# Substitutions in a nanobody against a nematode globin

The target is an extracellular globin from Ascaridoidea, a group of parasitic roundworms. The site is a mostly helical surface, bordered by loops, that mixes hydrophobic side chains with polar and charged ones.

Target sequence: MRSFALFAFALVLATVSAETKRELCMKSLKDVHVGTGDHAKQCGIDLYKHMFEHYPDLRKFFKNRENYTAEDVQKDEFFAKQGQKILLACHVLCATVDDMETFNAYSHEVLDRHERDHVELPASAWTDFWKIFIEYLEKKMTVDEATKNAWMEIGKDFATAVGQHESSHSH

Starting nanobody (VHH): QLQLVESGGGLVQAGGSLRLSCTASGSTYLMGWFRQGPGKEREFVASITKTFDLTYYVDSVKGRFTISRDNAKNTLYLQMNSLKSEDTAVYYCAAGDTMRPRRVDHWGKGTRVTVSS

This is the structural model for those sequences.
Amino acid sequence: MRSFALFAFALVLATVSAETKRELCMKSLKDVHVGTGDHAKQCGIDLYKHMFEHYPDLRKFFKNRENYTAEDVQKDEFFAKQGQKILLACHVLCATVDDMETFNAYSHEVLDRHERDHVELPASAWTDFWKIFIEYLEKKMTVDEATKNAWMEIGKDFATAVGQHESSHSH
Amino acid sequence: QLQLVESGGGLVQAGGSLRLSCTASGSTYLMGWFRQGPGKEREFVASITKTFDLTYYVDSVKGRFTISRDNAKNTLYLQMNSLKSEDTAVYYCAAGDTMRPRRVDHWGKGTRVTVSS
Repeated sequence: MRSFALFAFALVLATVSAETKRELCMKSLKDVHVGTGDHAKQCGIDLYKHMFEHYPDLRKFFKNRENYTAEDVQKDEFFAKQGQKILLACHVLCATVDDMETFNAYSHEVLDRHERDHVELPASAWTDFWKIFIEYLEKKMTVDEATKNAWMEIGKDFATAVGQHESSHSH
Repeated sequence: QLQLVESGGGLVQAGGSLRLSCTASGSTYLMGWFRQGPGKEREFVASITKTFDLTYYVDSVKGRFTISRDNAKNTLYLQMNSLKSEDTAVYYCAAGDTMRPRRVDHWGKGTRVTVSS
């Protein structure tokens, strides 16, 4: 009786599958809103406040904003809009990570869009973003190691996709 | 200005091995190797990224060449095994700060590899 009950308990634990990276990342985005409402705008603003407070060298990529404080970010509508673009990208990459055809196509479009808009970011900006985003999430919730690893895997999958993309002819 | 210094080239018999090294004066996201055979255009061989350690190879060297890097020493390596006469070329260390694995911003002066039959 005890051995069977222990076996049945172990089987239940064994059949509670580990969450996929998509499920972990989607769960971490529960309170990271996208859209035009005040709460969603603030989510985007908070990402840029975090970036400028902790990574002030990134400000040099924001013309006429190179000396912005977090208070300046809060007041400038530009960051509500740009924050929503980044947060939407994070939601889409997370939602598509188990559909690599869609994930790769979207990743290529993200890079192509920056090239069309003449935004040339160094590779460090692209690769460091994922650690910065995890830090942003940690301000909103407890982020366990599985969730951190899931976001870093998305970052690796993104880097792989854009590294294989052939649309650029710059050398 | 970033400086790239290659070493390890030489003469080797077909089927043999060589290990190329490249020391960089600073860190970049992408490092790699290109080669140029006599009368040919410079071609991509392999590259590796600083973040995620992603590796890329031209098909003709897959399974024979292994790229690696030591980020603490800013040093890039190319282990070349099962060498063929067609691998004879000047090998150039290359570096870039872009997500594109074949985009090069900086070149080394090259090291010659000759594979004899």

All structures and outcomes here are computed, and none has been confirmed by experiment. Residues are numbered sequentially along each chain, without an antibody numbering scheme.

Each design is built on the best so far, the incumbent, and compared with it. The first incumbent is the starting nanobody, which cannot be placed on the globin with confidence.

## 1. L54→I/R103→D

The L54→I/R103→D change seems to hurt predicted binding. It moves a side-chain branch closer to the backbone in the binder's CDR2 loop and reverses a charge in CDR3. Neither version has a reliable pose, so contacts cannot say which substitution is responsible, and the start remains the incumbent.

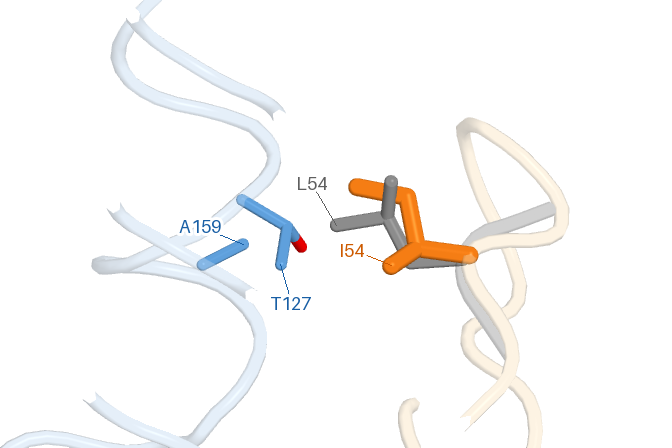
L54→I near target T127 and A159, with the old binder laid onto the new pose, the old side chain gray, the new one orange and target residues blue. The close-ups each come from a single predicted structure, whose polar contacts are dashed; only those that persist from model to model count as bonds in the text.

## 2. Y29→Q/F52→K

With Y29→Q/F52→K, the nanobody is predicted to bind more loosely than the incumbent. Aromatic rings in CDR1 and CDR2 give way to flexible polar chains. That may remove useful packing surface, though there is no dependable structure to check this against.

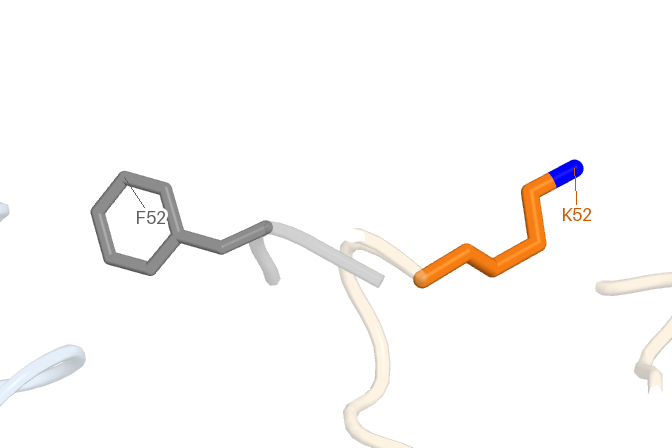
F52→K, with the old binder laid onto the new pose and no target residue close enough to draw.

## 3. F52→I/Y56→N

For the F52→I/Y56→N design, the computed verdict is an impaired binder. Binder position 52 stays hydrophobic but loses its ring, while Y56, just past CDR2, shrinks to an amide. The placement is still uncertain, and either substitution could account for the loss.

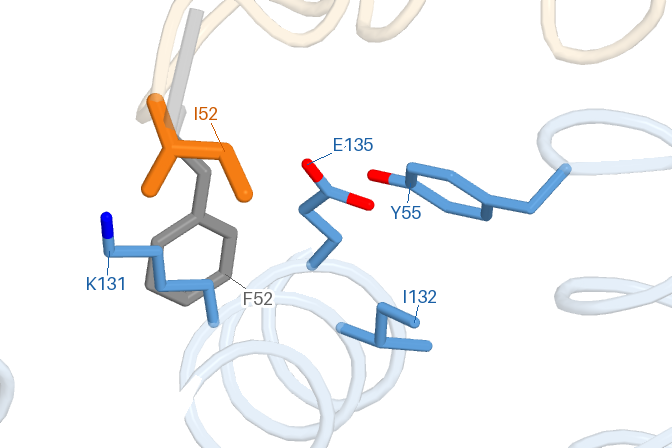
F52→I near target Y55, K131, I132 and E135, with the old binder superposed on the new pose.

## 4. Y29→D

The Y29→D variant's modelled binding is weaker than the incumbent's. Here the CDR1 tyrosine changes alone, so the cost belongs to this substitution. No trustworthy contacts explain it, but a short carboxylate is plausibly a poor replacement for a broad ring.

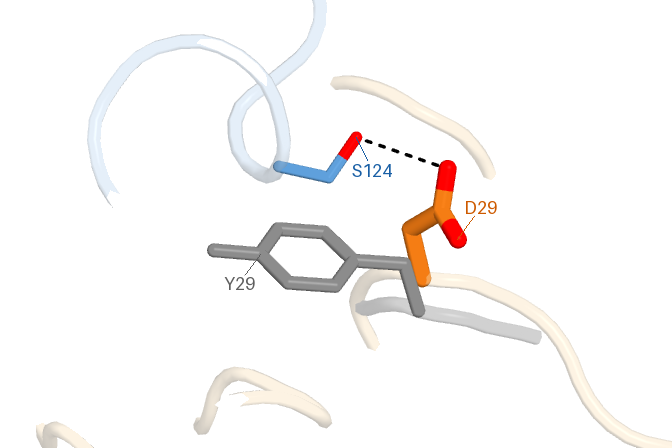
Y29→D near target S124, with the old binder laid onto the new pose.

## 5. M99→Y

The M99→Y substitution appears to lower predicted affinity. Methionine can bend to fit an uneven surface, whereas tyrosine is bulkier and more rigid. This CDR3 position may need that adaptability, although neither complex is defined well enough to show it.

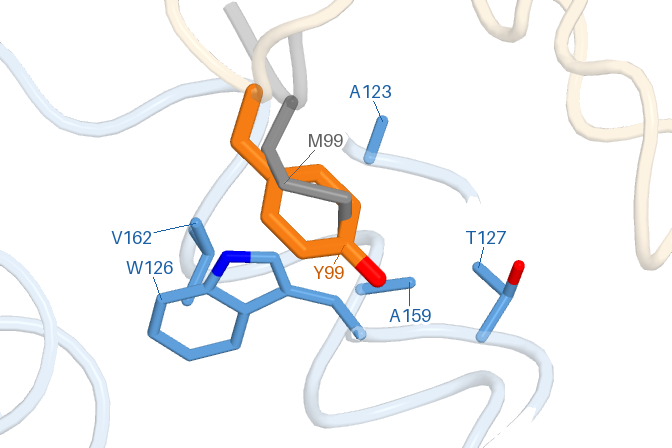
M99→Y with target A123, W126, T127, A159 and V162.

## 6. R100→N

R100→N gives a nanobody expected to hold the globin less tightly than the incumbent. Asparagine can still form hydrogen bonds from CDR3, but it lacks arginine's reach and positive charge. With the pose unresolved before and after, either property could be the one that matters.

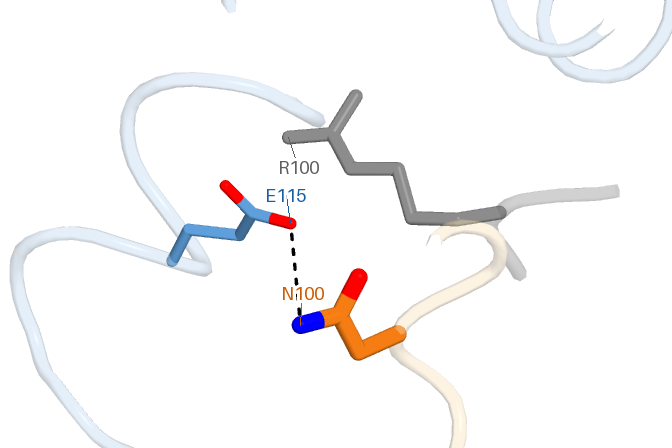
R100→N near target E115, with the old binder superposed on the new pose.

## 7. D97→E/R103→V

The prediction for D97→E/R103→V is a poorer binder. In CDR3, an acidic side chain grows by a methylene and a basic one becomes small and hydrophobic. Their effects cannot be separated, and the docking remains too doubtful to help.

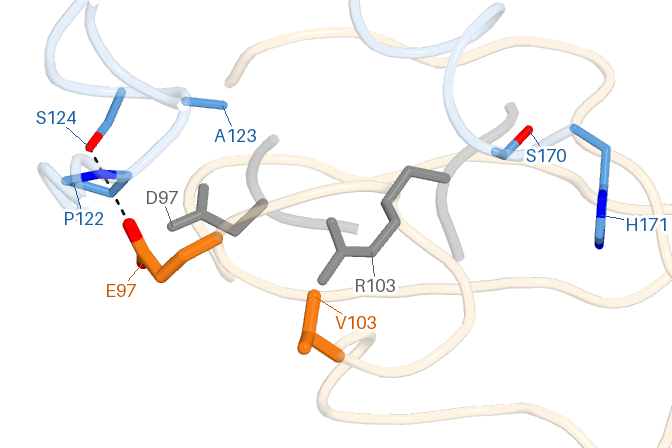
D97→E/R103→V with target P122, A123, S124, S170 and H171.

## 8. R100→G/R102→H

For R100→G/R102→H, computed binding falls below the incumbent's. Glycine has no side chain and histidine is mostly uncharged at neutral pH, so CDR3 loses much of its positive charge. That could matter against acidic target residues, but no settled pose confirms it.

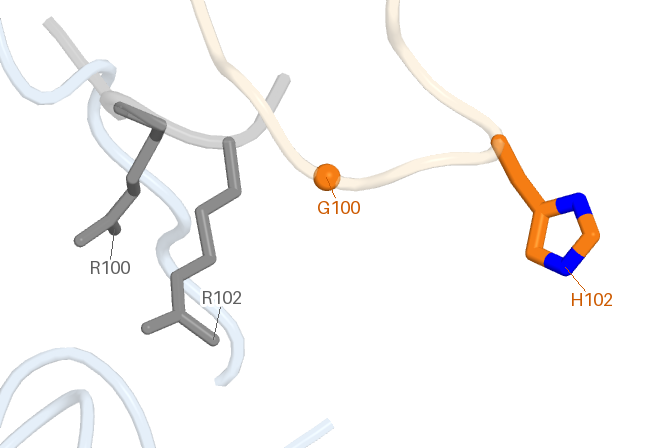
R100→G/R102→H, with the old binder laid onto the new pose and no target residue near enough to show.

## 9. R103→L

The R103→L change seems to set predicted binding back. Leucine keeps some of arginine's aliphatic bulk without its charged tip. Earlier replacements of binder R103 came paired with other substitutions, so this is cleaner evidence that the arginine is useful, even without credible contacts.

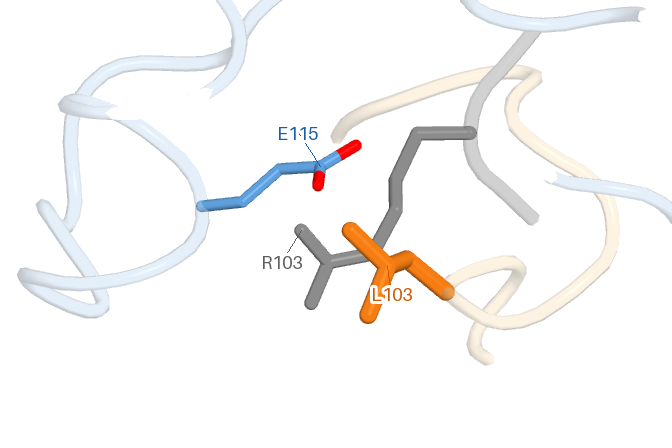
R103→L near target E115, with the old binder superposed on the new pose.

## 10. R100→G

With R100→G alone, the nanobody is modelled as a looser binder than the incumbent. The glycine from design 8 is therefore costly even when binder R102 is intact. The placement is again unreliable, but since asparagine also loses here, the missing arginine is a simpler explanation than added backbone flexibility.

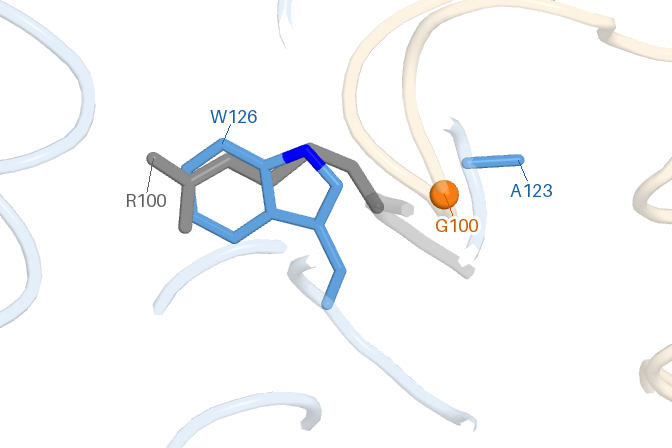
R100→G near target A123 and W126, with the old binder laid onto the new pose.

## 11. R100→L/R103→H

On R100→L/R103→H, the computed verdict is reduced binding. Both CDR3 positions keep sizeable side chains while giving up most or all of their charge. The result fits a preference for arginine, though it isolates neither position and yields no interpretable interface.

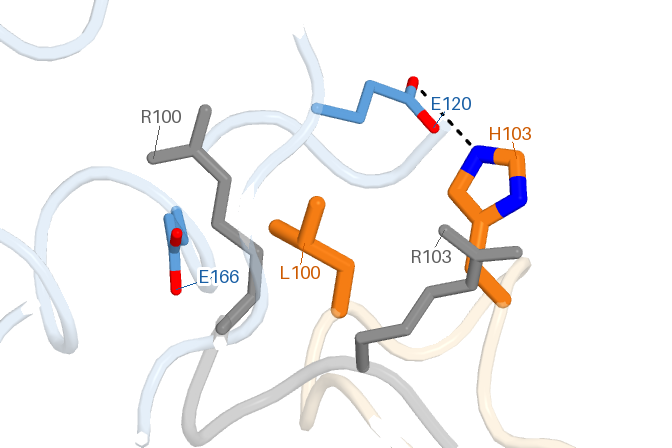
R100→L/R103→H near target E120 and E166, with the old binder superposed on the new pose.

## 12. M99→L/V104→P

The M99→L/V104→P variant has weaker predicted binding than the incumbent, which is still the starting nanobody. Leucine is branched where methionine is linear, and proline restricts the backbone and removes an amide hydrogen. Either could disturb CDR3, but the poses are too uncertain to tell.

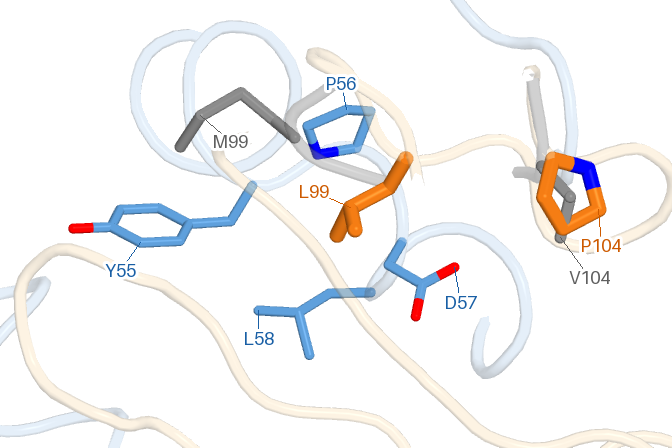
M99→L/V104→P near target Y55, P56, D57 and L58, with the old binder laid onto the new pose.

## 13. F52→Y/L54→I

The F52→Y/L54→I change seems to help predicted binding greatly. Where F52 and L54 had no assignable contacts, CDR2 now settles against a target helix. Binder Y52 lies on target G155, K156 and A159, and binder I54 rests against K156, A159 and T160.

The chemistry suits this surface. Glycine and alanine leave room for a ring to approach the helix closely, while the lysine stem and threonine methyl can offer nonpolar surface to isoleucine.

L54→I also appeared in design 1, but R103→D may have masked a benefit there, so neither CDR2 substitution can take sole credit. Both are carried forward in the new incumbent.

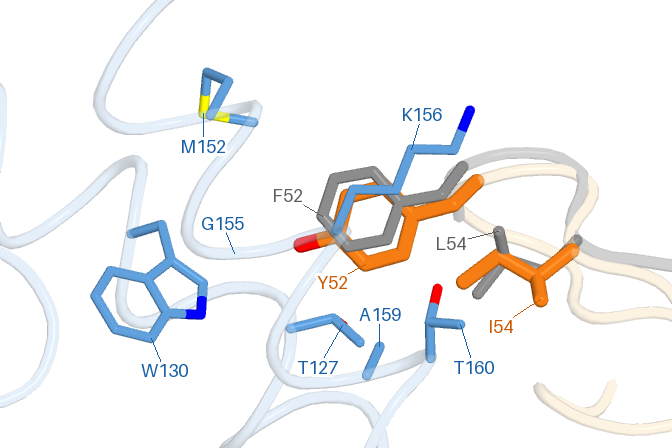
F52→Y/L54→I with target T127, W130, M152, G155, K156, A159 and T160.

## 14. V104→Y

V104→Y produces a nanobody predicted to bind more tightly than the incumbent. The CDR3 valine has no consistent contact with the globin, whereas tyrosine reaches target H165, in a loop beyond the helix that CDR2 covers. It both packs against the histidine and hydrogen bonds to it, as a ring bearing a hydroxyl is well equipped to do.

The pose also shifts. Binder F44, in the framework, now meets H165 too, binder Y56 gains a hydrogen bond to the backbone of target T160, and binder R100 comes to rest on target V162. The gain may therefore be spread across the interface. Y104 joins Y52 and I54 in the incumbent.

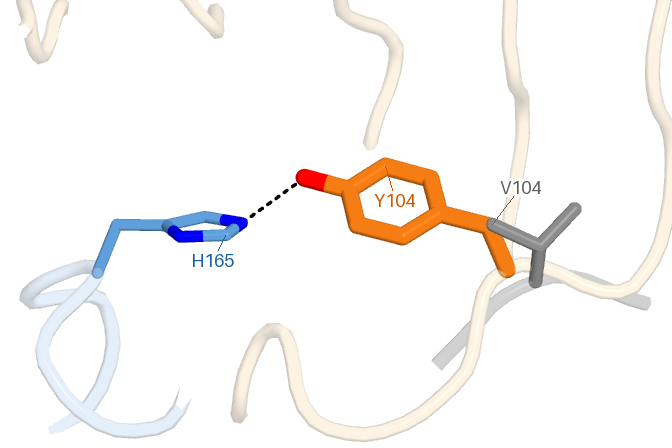
V104→Y with target H165.

## 15. Y52→F/R100→N

For Y52→F/R100→N, the computed verdict is a severely impaired binder, and the complex no longer has a well-defined pose. In the incumbent, binder Y52 covers target G155, K156 and A159. Binder R100 forms salt bridges with target D112 and E115, hydrogen bonds to H108, and lies against L111 and V162.

A short, neutral asparagine is unlikely to sustain that network, which agrees with its cost in design 6. However, the Y52 hydroxyl disappears at the same time, so the size of this drop cannot be assigned to R100→N alone. Neither substitution is kept.

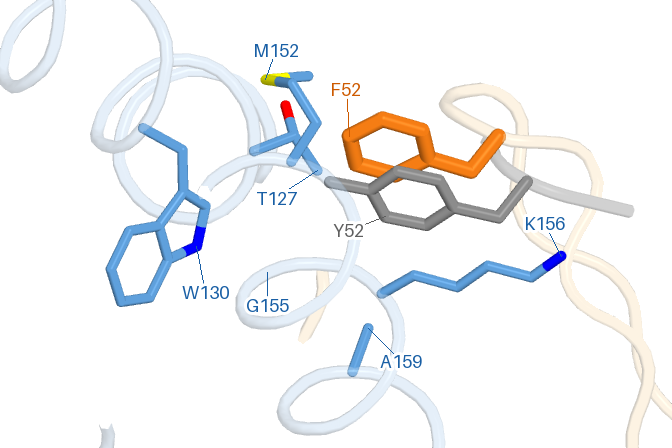
Y52→F with target T127, W130, M152, G155, K156 and A159.

## The overall best and what the target favors

The best is design 14, carrying F52→Y/L54→I/V104→Y. It is predicted to bind far better than the start, and its interface is modelled with moderate confidence.

Final sequence: QLQLVESGGGLVQAGGSLRLSCTASGSTYLMGWFRQGPGKEREFVASITKTYDITYYVDSVKGRFTISRDNAKNTLYLQMNSLKSEDTAVYYCAAGDTMRPRRYDHWGKGTRVTVSS

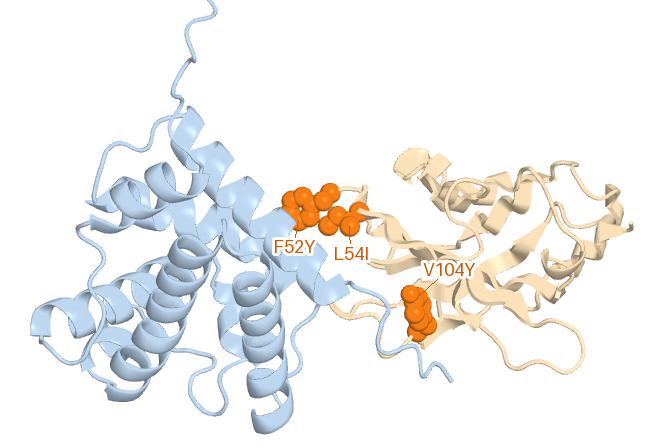
The whole final complex, with the target pale blue, the binder pale orange and the side chains that differ from the start as orange spheres.

This pose suggests explanations for several earlier losses, provided those designs would use the same site. Binder Y29 packs against target A123 and T127, a small, uncharged surface with little to offer aspartate. Binder M99 fits among target A123, W126, T127, A159 and V162, where tyrosine may be too bulky. Binder R102 joins R100 in salt bridges to target D112 and E115, and binder R103 pairs with target E120, which may be why every design that removes one of these arginines fares worse.

The predictions thus favor long, positive side chains at binder positions 100 and 103, and probably 102, facing the globin's acidic patch, with a flexible hydrophobic methionine at 99. They favor tyrosine at 52 together with isoleucine at 54 against the helix from target G155 to T160, along with tyrosine at 29 for packing and at 104 to reach target H165. Binder Y56 and D97, whose backbone hydrogen bonds to that of target A123, also look worth keeping, though neither is changed alone. The changes to avoid, on these predictions, are neutralizing or reversing the CDR3 arginines, putting tyrosine at 99, and trading the interface aromatics for smaller or charged side chains.